Interviewer: The target is a bacterial DUF1795 domain-containing protein: MSKSYEGDGLQFQYPTSWTLEREENENGWGITIQSPGTAFVLIVCDQDMPDSEELADATLQALKNDYPGLEFDPVIEDLCGQPSVGHNIQFFSLDLGNSCKTRCVYSQEGTILILSQVSDLEIEKYGPAMQALSSSLKIDDE

The starting binder is a nanobody: QVQLVESGGGLVQAEGSLRLSCLVSGDIFSKSPLGWYRQAPGKQREFVARITARGSIKYADSVRGRFTISKDNSKKTLYLQMGSLQPEDTAVYYCRLVRRASYWGQGTQVTVSS

Co-folded model of the target and the binder:
């Protein structure tokens, strides 16, 4: 079963068993959609309007500070009807491998970061739901 | 083919006021986040204020309470009303529009004499 989110110029669907929390600060807002396990999706609007590459690079650098041995590949692909930029990232935390994807796009309210992460042990369990959420994501463009 | 043209800069005494304008060519004005930035000699460009398409406003701490950002969608014009100006506000001021890329104006010089 799934729920729909509609607000902040966003629309997406996520599993009813996952928890959605929204935070707001002077720089914009963030939405965390957390599975019962290690999988989560983070959607952040930076209302200071960094370029999408700046936001992607700043996010990668923040992860490098926490995980100096991480590996990454830059990615350019279409998302939400527009080009996105970001990284596919692999790192270890407490001897467990993790897969993280970052993608940045523009919106009428600022620059959007979409970050999804899951432990390698749980990719089969939560991967389909993470993909379904991503596929359902729409950002107001008009 | 979006063009941004700033105007309203000049020389002003400390504690004075100026109003900057940024005229935007193109249909995307009302649907885009907009901002003002400034660059003093020898320094990096810094954020001053921004307004999103839905009207959310933020100011840099150094200008909050003295500067006011606004826009007029019918005139496709972004404004920055600057009050209580200080010599530290001396800079080239740039307007910016973001829609799938950043678009910048040419800049307008503001000089505040002590």
């Amino acid at each position: 079963m799934s729920k729909s989110y509609e607000g902040d110029g966003l629309q997406f669907q996520y599993p009813t068993s996952w928890t959605l929390e929204r935070e707001e600060n002077e720089n914009g807002w963030g939405i965390t959609i957390q599975s019962p396990g290690t999988a989560f999706v983070l959607i952040v609007c930076d209302q200071d309007m960094p370029d999408s590459e700046e936001l992607a690079d700043a996010t990668l650098q923040a992860l490098k500070n926490d995980y100096p041995g991480l590996e990454f590949d830059p990615v350019i692909e279409d998302l939400c009807g527009q080009p996105s930029v970001g990284h596919n990232i692999q790192f270890f935390s407490l001897d467990l491998g993790n897969s993280c994807k970052t993608r940045c796009v523009y919106s009428q309210e600022g620059t959007i970061l979409i970050l999804s992460q899951v432990s390698d042990l749980e990719i089969e369990k939560y991967g389909p739901a993470m993909q379904a959420l991503s596929s359902s994501l729409k950002i107001d463009d008009e | 083919q979006v063009q941004l043209v700033e105007s309203g800069g000049g020389l002003v005494q400390a504690e004075g006021s100026l109003r900057l304008s940024c005229l935007v060519s193109g249909d995307i004005f009302s649907k885009s986040p907009l901002g003002w930035y400034r660059q003093a000699p020898g320094k990096q460009r810094e954020f001053v204020a921004r307004i999103t398409a839905r009207g959310s406003i933020k100011y840099a701490d150094s200008v909050r309470g003295r500067f006011t950002i606004s826009k007029d969608n019918s005139k496709k014009t972004l404004y920055l009303q600057m009050g209580s100006l200080q010599p530290e506000d001396t800079a080239v001021y740039y307007c910016r529009l973001v829609r799938r890329a950043s678009y910048w104006g040419q800049g307008t010089q503001v000089t505040v004499s002590s």

Where do they meet?

Designer: The structures and binding effects described here are all predictions, and none is measured. Numbering runs sequentially along each chain, without an antibody scheme. The site is acidic and mostly made of loops, including target Q47 to D51, Y106 to G110, and the terminal D141 and E142. Target M49 and Y106 offer hydrophobic surface. All three binder CDR loops make contact.

Interviewer: What happens with R50K in the binder's CDR2?

Designer: It is predicted to be severely damaging. R50 hydrogen-bonds to the backbone and side chain of target Q47 and rests against M49. The lysine design has no reliable placement. Lysine keeps the charge, so arginine's broad, hydrogen-bonding guanidinium group probably matters.

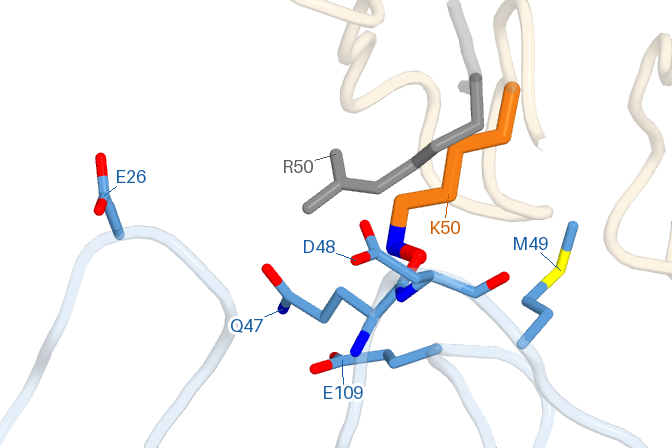
R50K near target Q47, D48 and M49, with the old side chain gray, the new one orange and target residues blue. Each close-up shows one of several predicted models, with close polar atoms joined by dashes; a bond that most other predictions lack is treated as absent in the text.

Interviewer: And T52R together with R99Q?

Designer: The pair is predicted to be very damaging. Binder T52 lies against target Q47 and hydrogen-bonds to E109, while binder R99 forms a salt bridge with target D141 and bonds to its backbone. The new pose is too uncertain to interpret, and neither substitution can be blamed alone.

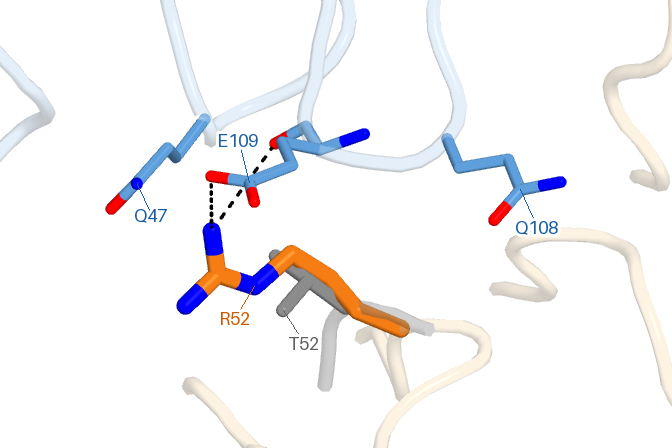
T52R beside target Q47, Q108 and E109.

Interviewer: How does K58G fare?

Designer: It is predicted to be advantageous, and this design becomes the current lead. K58 hydrogen-bonds to target N27 and pairs with D48. Glycine makes no lasting contact, and binder R50 also loses its bond to the target Q47 side chain. These losses do not explain the gain.

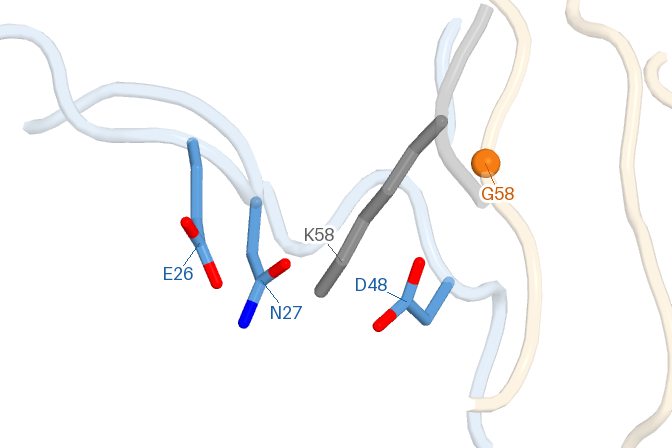
K58G with target E26, N27 and D48.

Interviewer: What about adding L34I and R99A?

Designer: Together they are predicted to be highly damaging. Either residue at binder position 34 only grazes target M49. A99 gives up arginine's contacts with target D141 and just brushes Y106. Binder T52 and R54 lose hydrogen bonds to target E109, although framework residues gain contacts around D48. Releasing D141 is a plausible cause, but it is not isolated.

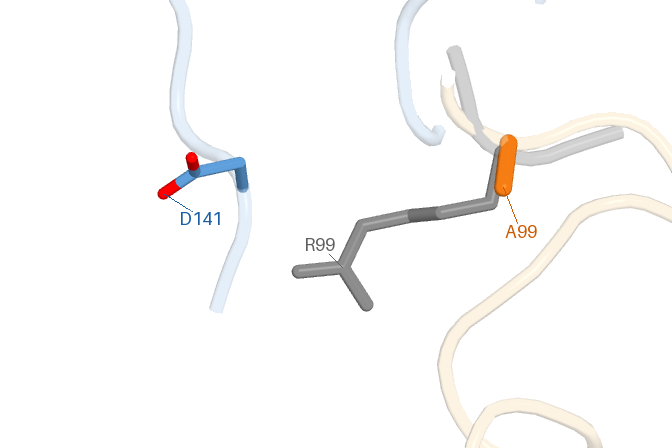
R99A beside target D141.

Interviewer: Suppose T52R comes with R96Y?

Designer: That design is predicted to be severely damaging. Binder R96 lies along target M49, hydrogen-bonds to its backbone and forms a salt bridge with D51. Tyrosine cannot supply that charge, and arginine may crowd T52's place beside target E109. With both changed and no dependable pose, these remain guesses.

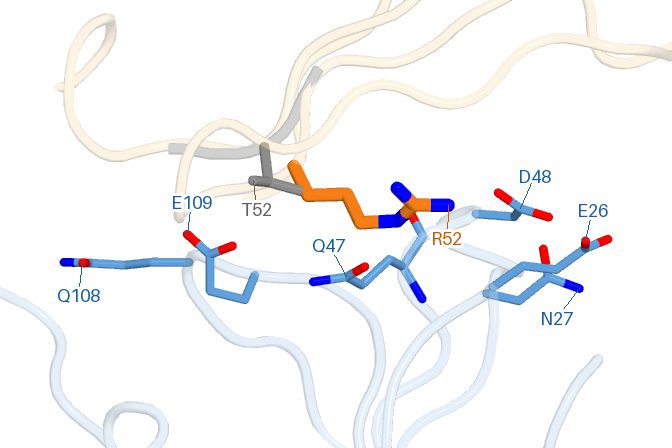
T52R laid onto the earlier design's pose, near target Q47, Q108 and E109.

Interviewer: What does A53N do?

Designer: It is predicted to be very damaging. Binder A53 nestles against target Q108, and its backbone hydrogen-bonds to Q108 and E109. The asparagine design cannot be placed with confidence. Such a close backbone approach may leave little room for a larger, polar group.

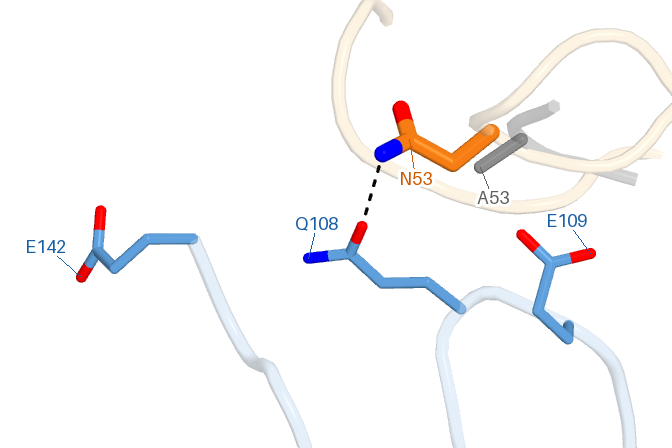
A53N with target Q108, E109 and E142.

Interviewer: And S56G, in the same loop?

Designer: This substitution is predicted to be strongly damaging. In the current lead, the S56 hydroxyl hydrogen-bonds to target Q47. Glycine has no persistent contact, though binder F47 now touches target D48. The missing bond, or a looser loop, could account for the cost.

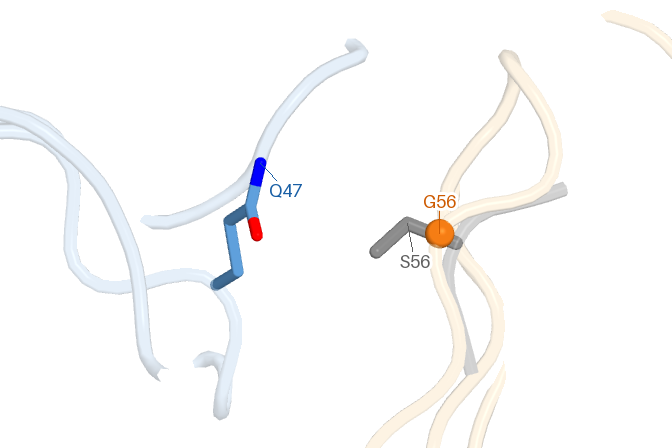
S56G beside target Q47.

Interviewer: How about R96V by itself?

Designer: Valine there is predicted to be highly damaging. It only skims target M49, losing arginine's bond to that backbone and the salt bridge with D51. Contacts appear elsewhere with target Q47 and D48, while one with E109 disappears. A short hydrophobic group seems unable to replace arginine's reach and charge.

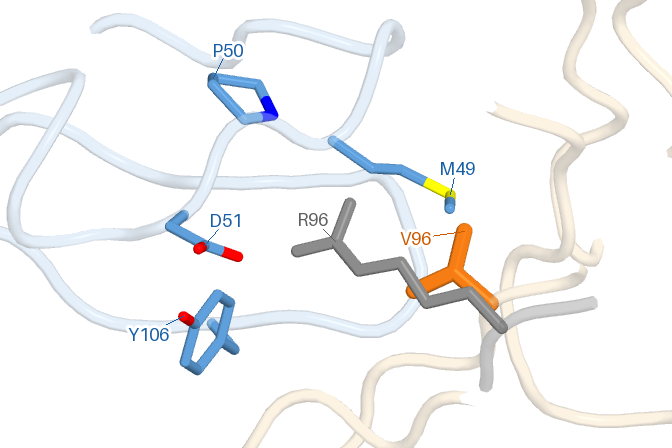
R96V with target M49, P50, D51 and Y106.

Interviewer: What comes of K31R with A101G?

Designer: The pair is predicted to be advantageous, and both join K58G in the current lead. Binder R31 keeps lysine's packing against target E142 and adds a hydrogen bond to the D141 backbone. Position 101 scarcely meets target Y106 either way. The new bond may help, but so might glycine's effect on CDR3 shape.

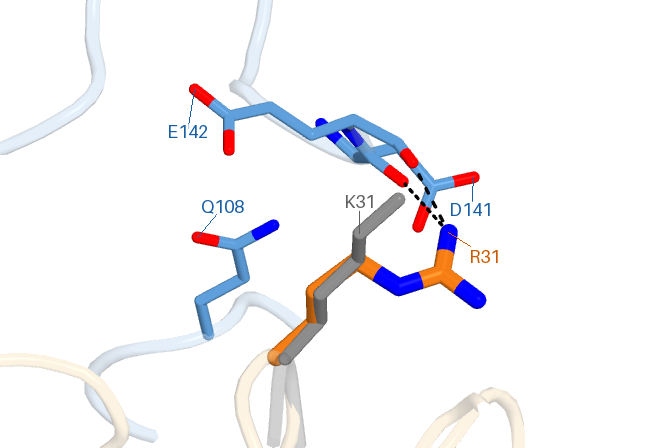
K31R near target Q108, D141 and E142.

Interviewer: And P33Y with G35S, in CDR1?

Designer: They are predicted to be very damaging. Binder P33 sits against target M49 and Q108. Tyrosine extends this to Q47, E109 and G110 and bonds to the Q47 backbone. Meanwhile, binder position 35 loses its faint touch on target M49, and binder R100 leaves target Q82. The wider contact does not explain the result; crowding from either substitution is possible.

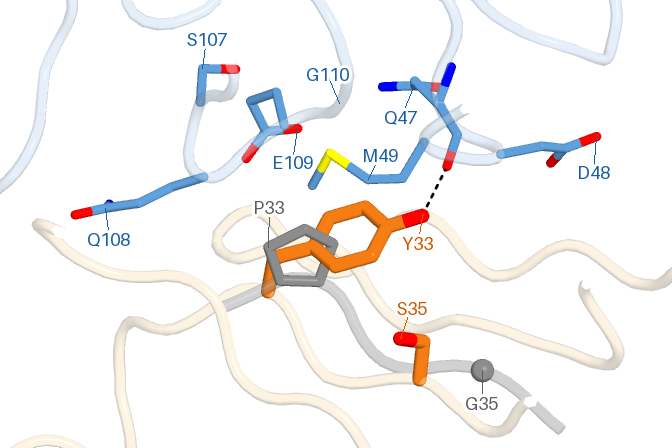
P33Y and G35S with target Q47, M49, Q108, E109 and G110.

Interviewer: What about R50Q?

Designer: Glutamine is predicted to be severely damaging. In the current lead, R50 bonds to the target Q47 backbone, lies across Q47 to M49 and forms a salt bridge with D48. Like lysine, glutamine yields no trustworthy pose, suggesting that neither charge nor hydrogen bonding alone replaces arginine.

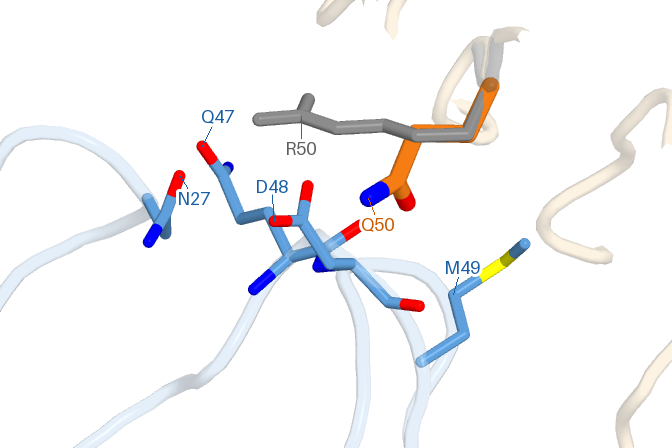
R50Q laid onto the earlier design's pose, near target Q47, D48 and M49.

Interviewer: How does R54G compare?

Designer: It is predicted to be tolerated, with essentially no change, so the current lead keeps R54. Glycine loses the packing against target E109 but retains the backbone hydrogen bond to it. Binder A53 loses its own bond to E109, while binder R99 gains one to the target D141 backbone. The R54 side chain appears dispensable.

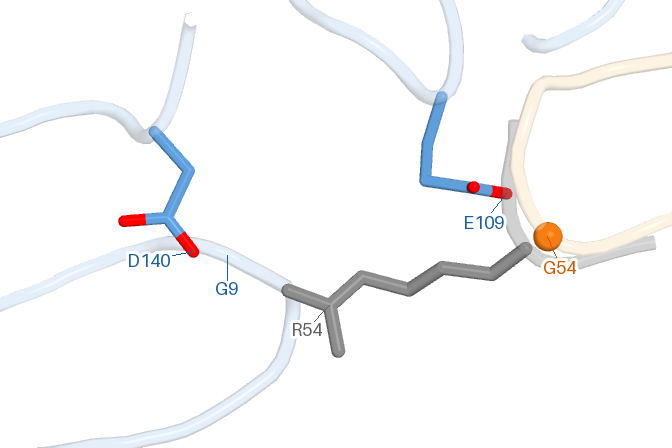
R54G with target G9, E109 and D140.

Interviewer: And A53S?

Designer: Serine is predicted to be damaging, though less so than asparagine. It preserves alanine's packing and backbone pairing with target Q108, but loses the backbone bond to E109. Both results fit a tight spot that prefers a small, nonpolar side chain.

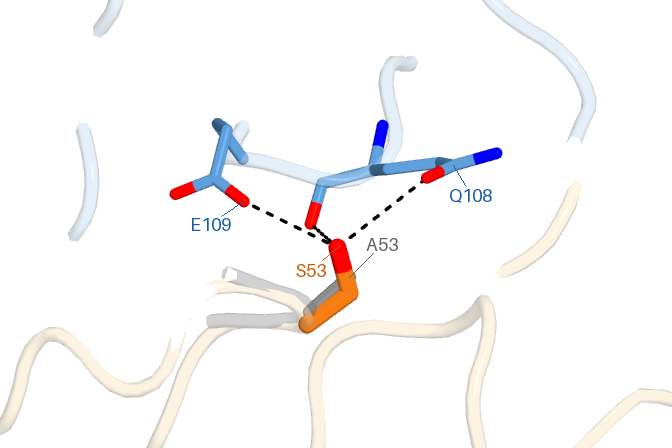
A53S beside target Q108 and E109.

Interviewer: What happens with P33A and S56D?

Designer: The combination is predicted to be tolerated, about level with the current lead, and is not carried forward. Binder A33 still touches target M49 and trades packing on Q108 for a backbone hydrogen bond. Binder D56 keeps the bond to target Q47 but brings negative charge near E109. The framework gains contacts with target D48 and M49, while packing on Q82 is lost. Gains and costs may cancel.

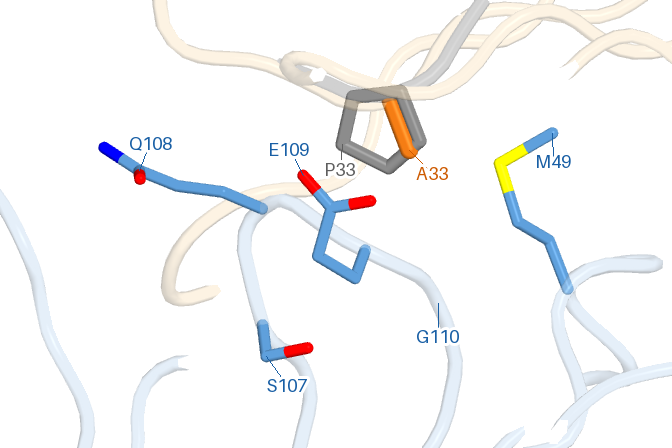
P33A with target M49, S107 and Q108.

Interviewer: What does R99Y do in CDR3?

Designer: It is predicted to be advantageous and enters the current lead. Arginine's salt bridge with target D141 gives way to a tyrosine that hydrogen-bonds to D141 and lies against it. Positive charge is evidently optional here, and a ring with a hydroxyl may fit the target's tail better.

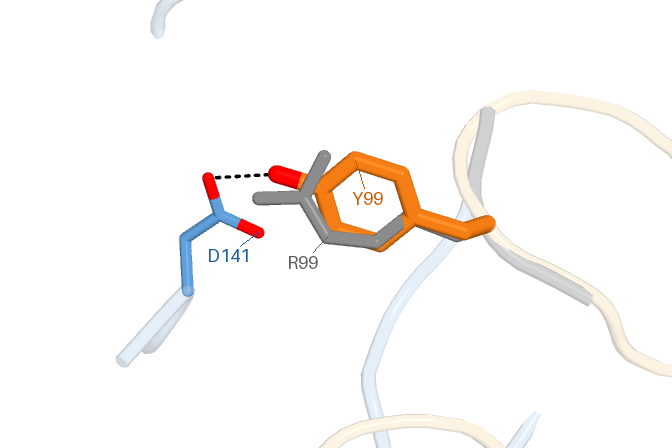
R99Y beside target D141.

Interviewer: And R96E?

Designer: Reversing that charge is predicted to be severely damaging. Arginine engages target M49 and D51, whereas the glutamate design finds no convincing placement. Repulsion from D51 is likely, and the valine result suggests that losing arginine is already costly.

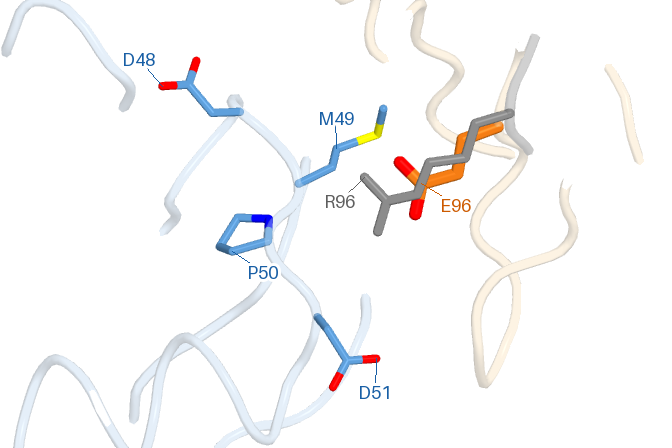
R96E with target D48, M49, P50 and D51.

Interviewer: Which design is best overall?

Designer: The one carrying K31R, K58G, R99Y and A101G. It is predicted to be far better than the start, with a confidently modelled interface: QVQLVESGGGLVQAEGSLRLSCLVSGDIFSRSPLGWYRQAPGKQREFVARITARGSIGYADSVRGRFTISKDNSKKTLYLQMGSLQPEDTAVYYCRLVYRGSYWGQGTQVTVSS

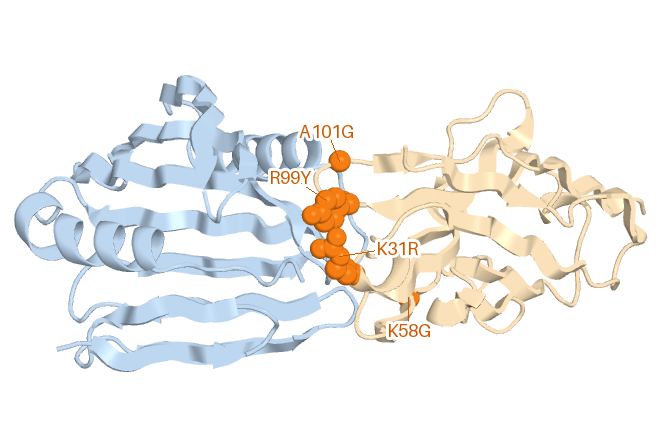
The final complex, with the target pale blue, the binder pale orange and side chains that differ from the start as orange spheres.

Interviewer: So what does this target want from a binder?

Designer: The predictions favor arginines at binder positions 50 and 96, where they combine packing on target M49, hydrogen bonds to the target backbone and salt bridges with D48 and D51. In CDR2, they favor alanine at 53 against target Q108 and a hydrogen-bonding side chain at 56 for target Q47. Facing the target's tail, they favor tyrosine at 99 and possibly arginine at 31, whose benefit appears only alongside A101G. Glycine is preferred to lysine at 58, and 54 seems to contribute mainly through its backbone.

They argue against replacing R50 or R96, enlarging A53, or removing the side chain at 56. Compact residues at 33 and 52 also look safer, although that evidence comes from paired substitutions. Even on this acidic surface, positive charge is predicted to help only in particular places.